Side-chain preferences of a minibinder modelled against inosine triphosphate pyrophosphatase

A lysine projects from the C-terminal helix of inosine triphosphate pyrophosphatase, placing a positive charge beside an exposed β-strand edge. This surface is the target of an 88-residue minibinder. All structures and outcomes described here are computed, and each effect reflects a model's assessment of the interface rather than a measurement.

Target sequence: MALYFVTGNKNKLIELKKILDIEIESITFDIPEIQGEPYDIIIEKAKYIANKTQKRILVEDTSLCFNALGSMPGPYVKSFMEKIGSEGLYKMLGSFDDKTCYALCLFAYCEPDNDPIIFEGKCNGTIVKPYYDENGKNPGFGWDNIFQPDNYDKTFAELYNDVKNKISHRYLALQKLSNFLKHNF

Starting binder sequence: GARVYGVDDEDLKRMVRELLEPEDAEEVLKKVEELKKTGKPFELKVADNQRVIARLHINKKGNEYVVLTLIDEETGKVVKRLLLIKKR

Folding the sequences together gives this model.
Amino acid sequence: MALYFVTGNKNKLIELKKILDIEIESITFDIPEIQGEPYDIIIEKAKYIANKTQKRILVEDTSLCFNALGSMPGPYVKSFMEKIGSEGLYKMLGSFDDKTCYALCLFAYCEPDNDPIIFEGKCNGTIVKPYYDENGKNPGFGWDNIFQPDNYDKTFAELYNDVKNKISHRYLALQKLSNFLKHNF
Amino acid sequence: GARVYGVDDEDLKRMVRELLEPEDAEEVLKKVEELKKTGKPFELKVADNQRVIARLHINKKGNEYVVLTLIDEETGKVVKRLLLIKKR
Repeated sequence: MALYFVTGNKNKLIELKKILDIEIESITFDIPEIQGEPYDIIIEKAKYIANKTQKRILVEDTSLCFNALGSMPGPYVKSFMEKIGSEGLYKMLGSFDDKTCYALCLFAYCEPDNDPIIFEGKCNGTIVKPYYDENGKNPGFGWDNIFQPDNYDKTFAELYNDVKNKISHRYLALQKLSNFLKHNF
Repeated sequence: GARVYGVDDEDLKRMVRELLEPEDAEEVLKKVEELKKTGKPFELKVADNQRVIARLHINKKGNEYVVLTLIDEETGKVVKRLLLIKKR
């Protein structure tokens, strides 16, 4: 029975296929945007899609959580990036002394009519002035150029991939998901 | 429903210590190590009117999981469930 990863992003599917040694397909599914805590959002999403499609479903959500803003933008970070970019996100903390944050990746695996199983990756850090390379460009993805993980003096955009892949929220979640899938498929 | 997490050993220790009072957490973790070795399930009453149940589950491929469940005694509802693969 195949696993269906809910994504409209072909690059995310390709990346998962490299990591996971199972048959995996993609599916797009239009659902209303859910408001709530990241865990509740992904649980509702995974349950709804699995029950409607009667397929084994994998969902991925990412949150960037500013401690001074009560963990906002949280699960809505994609919308913030689309509207105001990493520059705007950085500026949101301009009046706050506390620049600490955490990045959260959640995967939810759900079989029809079952509770989802959550795989969590969390990376603590600090929001810093946006980094740009010598050409004036963000060398990372999205908000990578404003997120400096704890115990490093560089943003995600500046870290080599092999370093980032040991500490990133996404890779921490993927390690647990991969282990689970290997032992269940 | 309850939140169900797929965890590794470090996540299990961290989450148990976050969820329970220190004395209860260490007793639960000790019992989990015993469960891994002996396969014998356990149930412990813990602070704040809660109960911890743990057992091994063996899937179709013969892989063993520790299934640890936290239950609110007042409501009878599962608060959280942790699934730990016994492999290293």

The lysine is the target's Lys176. Its helix continues through Asn179, Phe180, His183 and Asn184, and the chain ends at Phe185. The target's strand runs from Ile117 to Lys122, after a loop containing Asp115 and Pro116, and Tyr39 and Ile43 lie on another helix nearby. The starting binder pairs its first strand with the backbone of Ile118 and sets its first helix against Lys176 and Glu120, while its later strands and a loop meet the target's C terminus. Every replacement is made in the binder, and each variant is built from and compared with the best design so far, initially the starting sequence.

With Lys61→Gln and Asn63→His together, the binder is predicted to bind much more weakly. Its loop residue Lys61 originally rests against the target's Asn184 and Phe185 and hydrogen bonds to the Phe185 backbone, while Asn63, in the fourth strand, touches His183 and bonds to its backbone. The variant has no reliable placement. A weakened hold on the target's C terminus is a plausible cause, but the two replacements cannot be separated here.

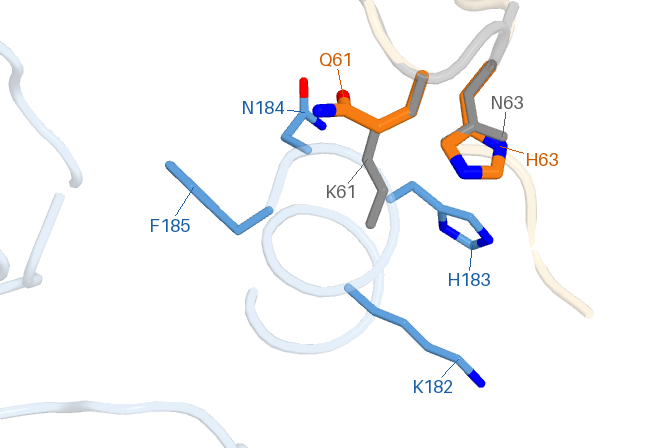
Lys61→Gln and Asn63→His beside target residues Lys182 to Phe185, with old side chains in gray, new ones in orange and the target's residues in blue. Here and below, any dashes link polar atoms that lie close in one sampled model; some don't hold up in repeat predictions, and the text doesn't count them.

Arg14→Lys, in the first helix, reduces predicted binding. The arginine forms a salt bridge with the target's Glu120, whereas the lysine finds no lasting partner, and a new contact between binder Leu83 and target Phe180 does not compensate. Since the charge is conserved, the longer reach and broader hydrogen-bonding group of arginine probably matter.

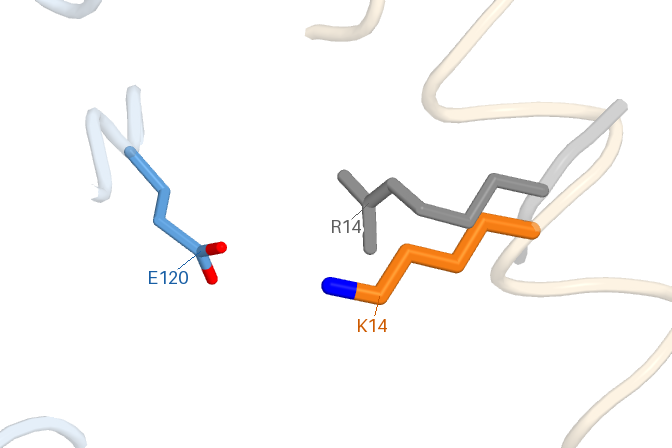
Arg14→Lys with the target's Glu120.

Predicted binding is essentially unchanged by Arg3→Phe in the first strand. Arginine lies against the target's Tyr39 and pairs with Asp40; phenylalanine gives up the ion pair and contacts Tyr39, Ile43, Pro116 and Ile118. Elsewhere, binder Val4 gains a backbone bond to Pro116 and Ile85 gains packing, but the Arg14 salt bridge and some packing by Tyr5 and Asp11 disappear. Gains and losses appear to cancel, and the replacement is not kept.

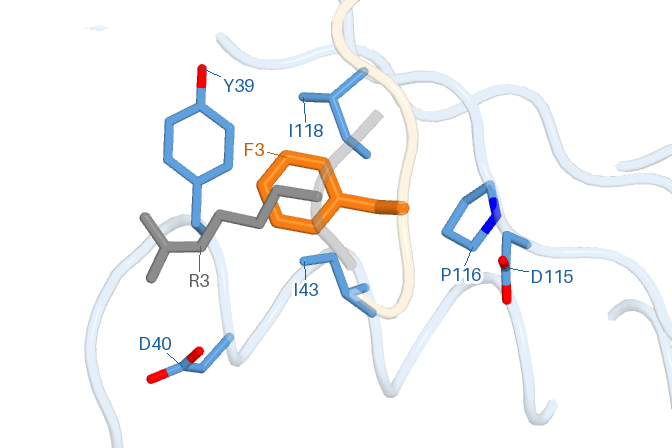
Arg3→Phe among the target's Tyr39, Asp40, Ile43, Asp115, Pro116 and Ile118.

Ala2→Gly also leaves predicted binding about the same. The alanine, in the N-terminal loop, only grazes the target's Asp115, so there is little to lose when glycine makes no stable contact. Binder Ile85 trades His183 for Phe119, and the backbone of binder Lys86 bonds to Asn179, without net benefit.

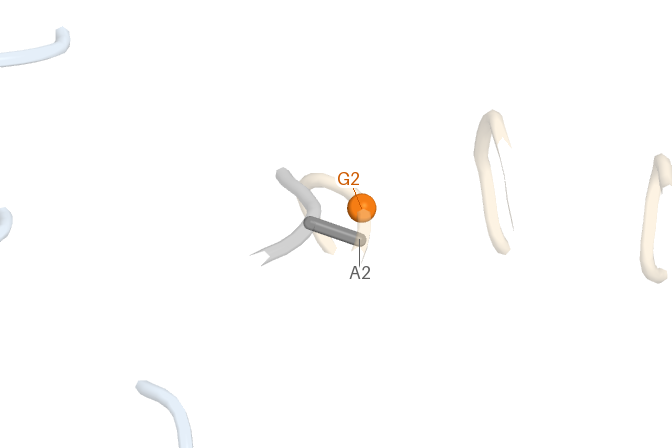
Ala2→Gly, with no target residue near enough to be drawn.

The charge reversal Arg3→Glu has no clear effect on predicted binding. It removes the packing against the target's Tyr39 and turns the salt bridge with Asp40 into a close approach of like charges. This tolerance suggests that the original ion pair contributes little.

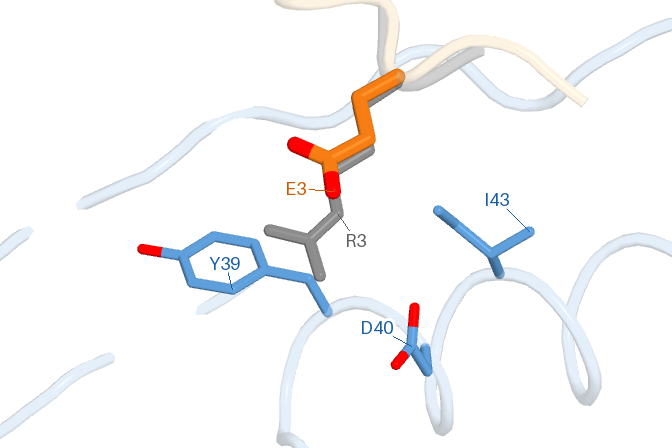
Arg3→Glu near the target's Tyr39, Asp40 and Ile43.

Val7→Ile, in the loop after the first strand, is predicted to destabilize the complex. Valine makes only glancing contact with the target's Lys176, and with isoleucine the model cannot dock the binder with confidence. So slight a contact does not explain the loss, though added nonpolar bulk may be unsuited to this polar spot.

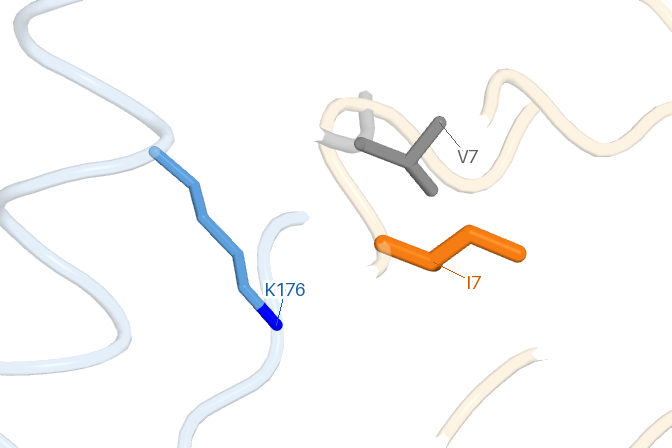
Val7→Ile next to the target's Lys176.

Asp11→Tyr sharply reduces predicted binding. From the first helix, the aspartate both lies against the target's Lys176 and forms a salt bridge with it. Tyrosine removes the charge and adds a large ring, and no dependable binding mode remains. Either change could be responsible.

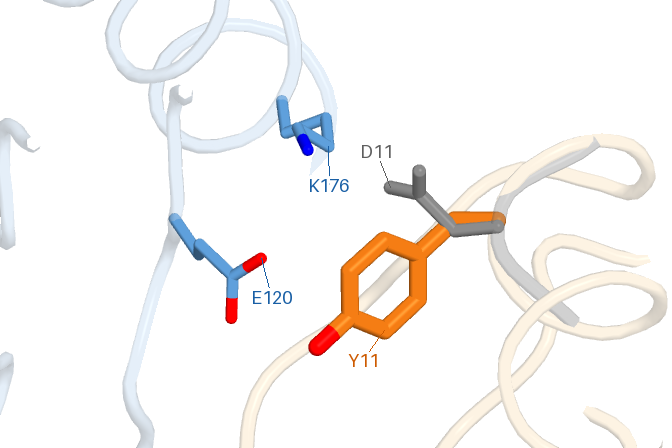
Asp11→Tyr, laid onto the earlier design's pose, with the target's Glu120 and Lys176.

The Asp11→Asn variant is likewise predicted to bind far more weakly, and its position on the target is uncertain. Asparagine is nearly the size of aspartate and can still form hydrogen bonds, but cannot form the salt bridge with the target's Lys176. Together, the two variants at position 11 point to the negative charge as the important feature.

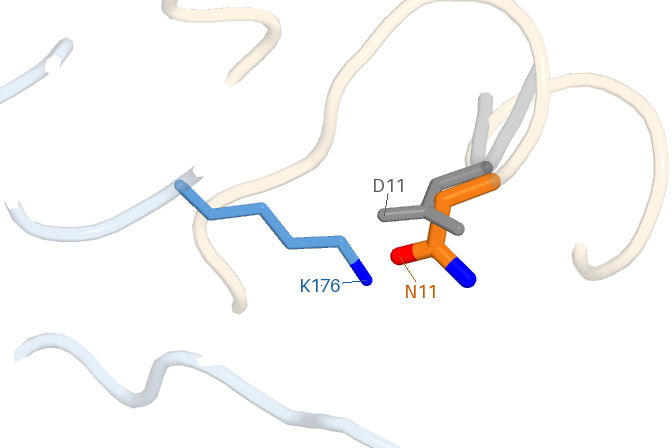
Asp11→Asn facing the target's Lys176.

Combining Gly6→Asp with Tyr65→Gly is predicted to destabilize the complex severely. Binder Gly6 makes a backbone hydrogen bond with the target's Ile118, and Tyr65, in the fourth strand, packs against Phe180 and bonds to Asn184. The model settles on no convincing arrangement for the variant. A new side chain could crowd the strand pairing, and losing the ring could leave a cavity, but neither effect is isolated.

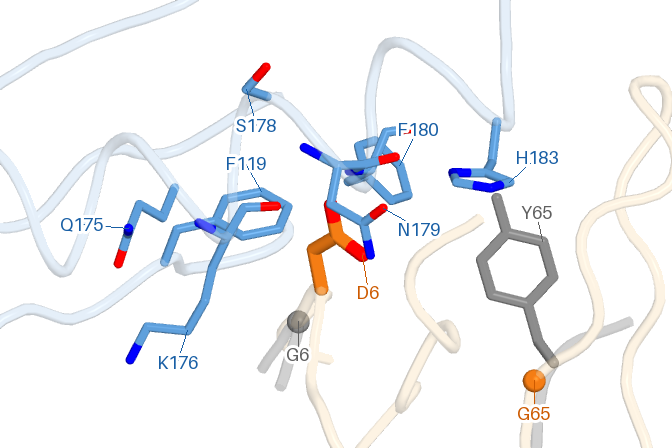
Tyr65→Gly and Gly6→Asp, laid onto the earlier design's pose, with the target's Phe119, Gln175, Lys176, Ser178, Asn179, Phe180 and His183.

Predicted binding falls steeply with Lys61→Glu. The lysine's contacts with the target's Asn184 and Phe185 give way to an ill-defined complex. Because Phe185 ends the modelled chain, its terminal carboxylate may favor a positive neighbor, which would also fit the earlier variant carrying glutamine here.

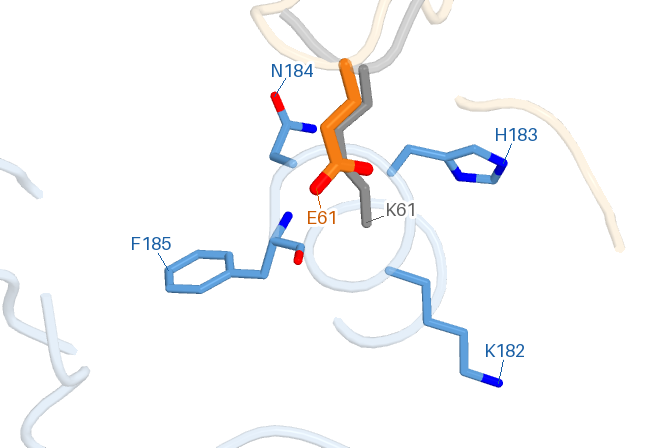
Lys61→Glu beside the target's Lys182, His183, Asn184 and Phe185.

Val7→Asp is predicted to bind more tightly and becomes the best design so far. Where valine merely brushes the target's Lys176, aspartate packs against Lys176 and Asn179 and hydrogen bonds to the latter. A small acidic group plausibly suits this amide and nearby positive charge better than valine or isoleucine does. The binder also shifts: its Ala2 now meets Ile43 and Pro116, and its Arg3 backbone pairs with Pro116. The Arg3 salt bridge to Asp40, the Val4 backbone bond to Ile118 and the Tyr5 contact with Tyr39 are lost, so the benefit may partly reflect the new strand alignment.

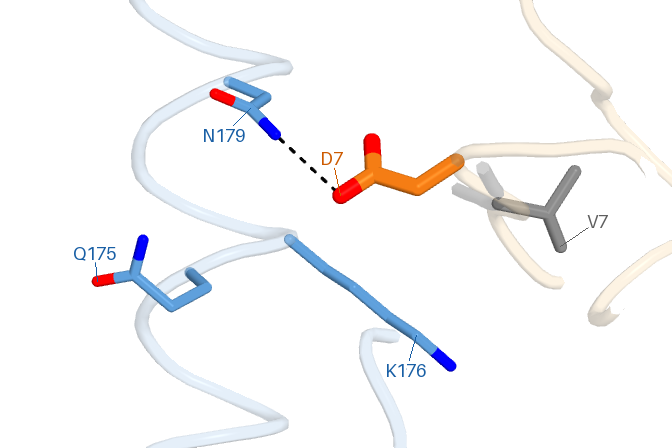
Val7→Asp with the target's Gln175, Lys176 and Asn179.

On this background, Ala2→Gly with Arg3→Phe improves predicted binding, and both are carried forward with Asp7. Glycine loosens the alanine's packing against the target's Ile43 and Pro116. Phenylalanine preserves the arginine's backbone bonds to Pro116 and Ile118 and its contact with Ile117, and adds packing against Asp115. Binder Tyr5 also gains a hydrogen bond to Asn179. Each replacement was neutral alone before the shift, so the new surroundings may matter, but neither can be credited individually.

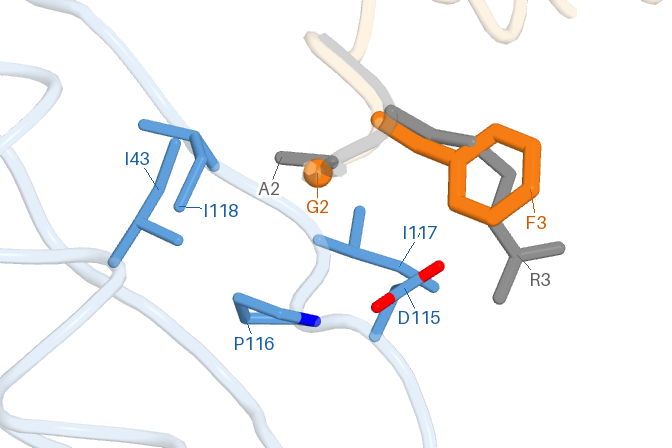
Arg3→Phe and Ala2→Gly with the target's Ile43, Asp115, Pro116, Ile117 and Ile118.

Val4→Ser makes little difference to predicted binding, and valine is retained. This first-strand side chain leans on the target's Tyr39, whereas serine only skims Tyr39 and Ile118. The hydrophobic contact seems dispensable.

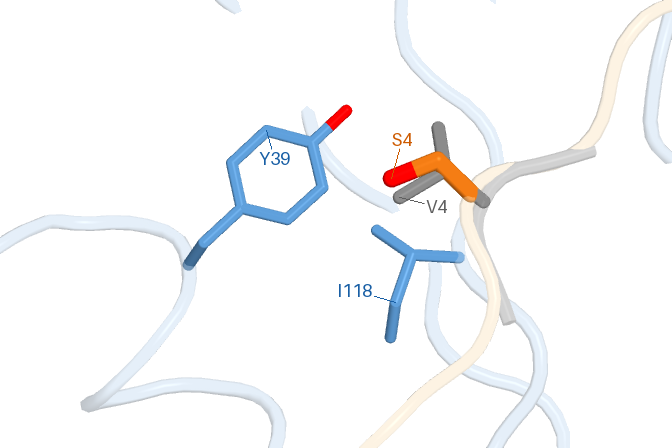
Val4→Ser near the target's Tyr39 and Ile118.

Asn63→Phe with Leu83→Tyr leaves predicted binding roughly level, and neither is adopted. Phe63 still touches the target's His183 but cannot make the asparagine's hydrogen bond to its backbone. In the fifth strand, Tyr83 keeps the leucine's contact with Ile117 and also reaches Phe180, while binder Tyr5 loses its bond to Asn179. Added packing may offset the lost bonds; in this combination, at least, Asn63 is replaceable.

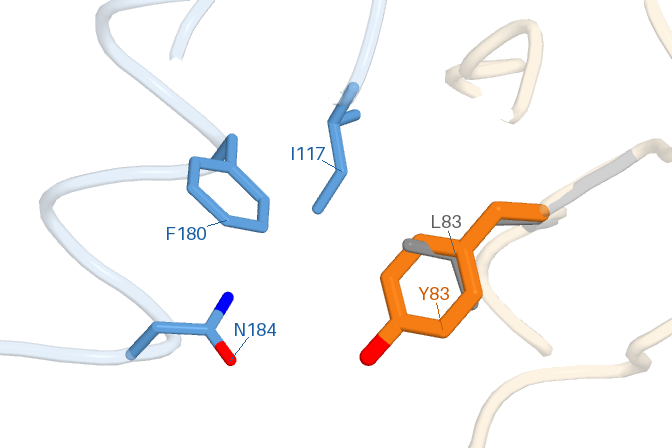
Leu83→Tyr with the target's Ile117, Phe180 and Asn184.

The variant carrying Tyr5→Trp and Leu83→Ala is predicted to bind much more weakly. Since the shift, binder Tyr5 has been nestled among the target's Ile117, Phe119, Lys176 and Phe180. Tryptophan keeps the hydrophobic partners and the backbone bond to Ile118, but loses the Lys176 contact and the bond to Asn179. Alanine no longer reaches Ile117. Binder Asn59 and Lys61 also lose their bonds to the backbones of His183 and Lys182, suggesting that the disturbance spreads along the helix. The larger ring, the shortened side chain or both could be the cause.

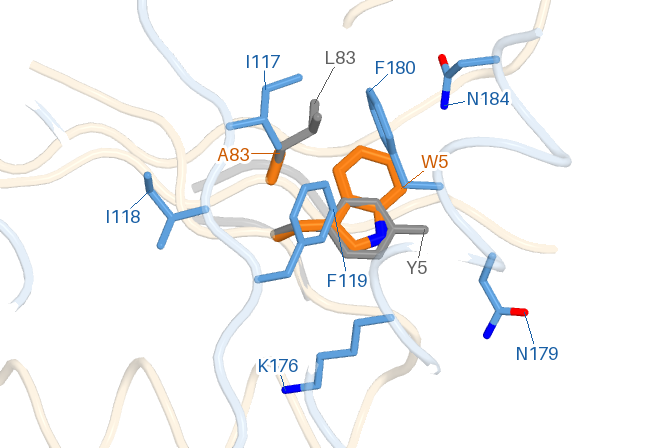
Tyr5→Trp and Leu83→Ala with the target's Ile117, Ile118, Phe119, Lys176, Asn179, Phe180 and Asn184.

Predicted binding is reduced by Phe3→His. Histidine maintains the backbone pairing with the target's Pro116 and Ile118 but loses the packing against Asp115 and Ile117, and binder Tyr5 again releases Asn179. In the shifted arrangement, the smaller, more polar ring probably covers this patch less well.

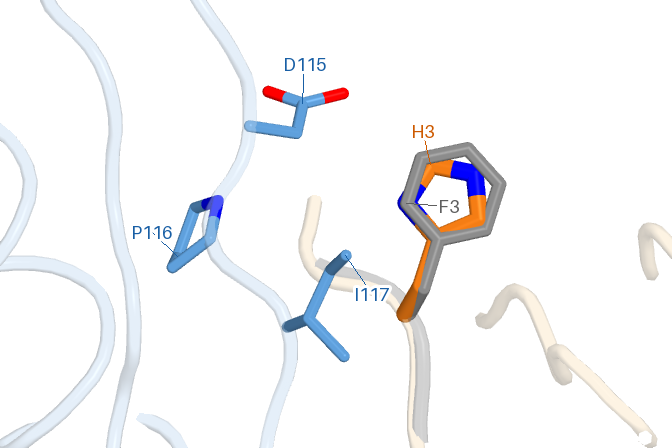
Phe3→His beside the target's Asp115, Pro116 and Ile117.

Met15→Tyr, in the first helix, is predicted to stabilize the complex and is kept. Methionine has no persistent contact with the target, whereas tyrosine hydrogen bonds to Lys176, presumably because its ring carries a hydroxyl within reach of the amino group. The improvement comes despite loss of the bond between binder Tyr5 and Asn179, which therefore appears inessential.

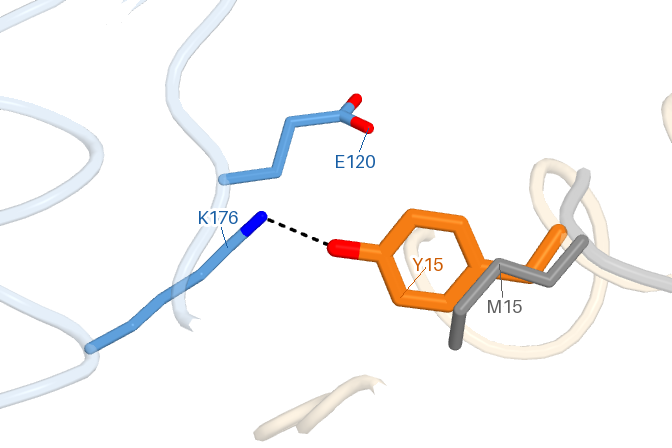
Met15→Tyr with the target's Glu120 and Lys176.

The best design overall carries Ala2→Gly, Arg3→Phe, Val7→Asp and Met15→Tyr. It has a confidently modelled interface and is predicted to bind much more tightly than the starting design.

Final binder sequence: GGFVYGDDDEDLKRYVRELLEPEDAEEVLKKVEELKKTGKPFELKVADNQRVIARLHINKKGNEYVVLTLIDEETGKVVKRLLLIKKR

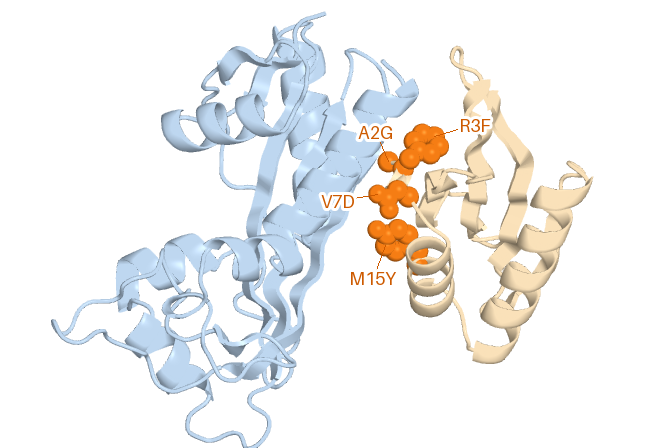
The final complex, with the target in pale blue, the binder in pale orange and the side chains that differ from the start as orange spheres.

The predictions favor a binder that surrounds the target's Lys176 with acidic and polar groups: Asp11 for a salt bridge, Tyr15 for a hydrogen bond and Asp7 for packing and a bond to Asn179. Along the target's strand, they favor backbone pairing with Pro116 and Ile118, phenylalanine at binder position 3 and arginine at position 14 opposite Glu120. Tyr5 and a sizeable side chain at position 83 cover the hydrophobic surface of Ile117, Phe119 and Phe180, although their separate contributions are unresolved. At the target's C terminus, lysine is preferred at binder position 61, accompanied by hydrogen bonds from Asn59, Asn63 and Tyr65. Position 4 and, in combination, position 63 allow some latitude. The models disfavor neutralizing Asp11, making position 61 acidic, adding nonpolar bulk at position 7, and substituting lysine for Arg14 or histidine for Phe3, as well as the paired replacements tested at positions 61 and 63, 6 and 65, and 5 and 83.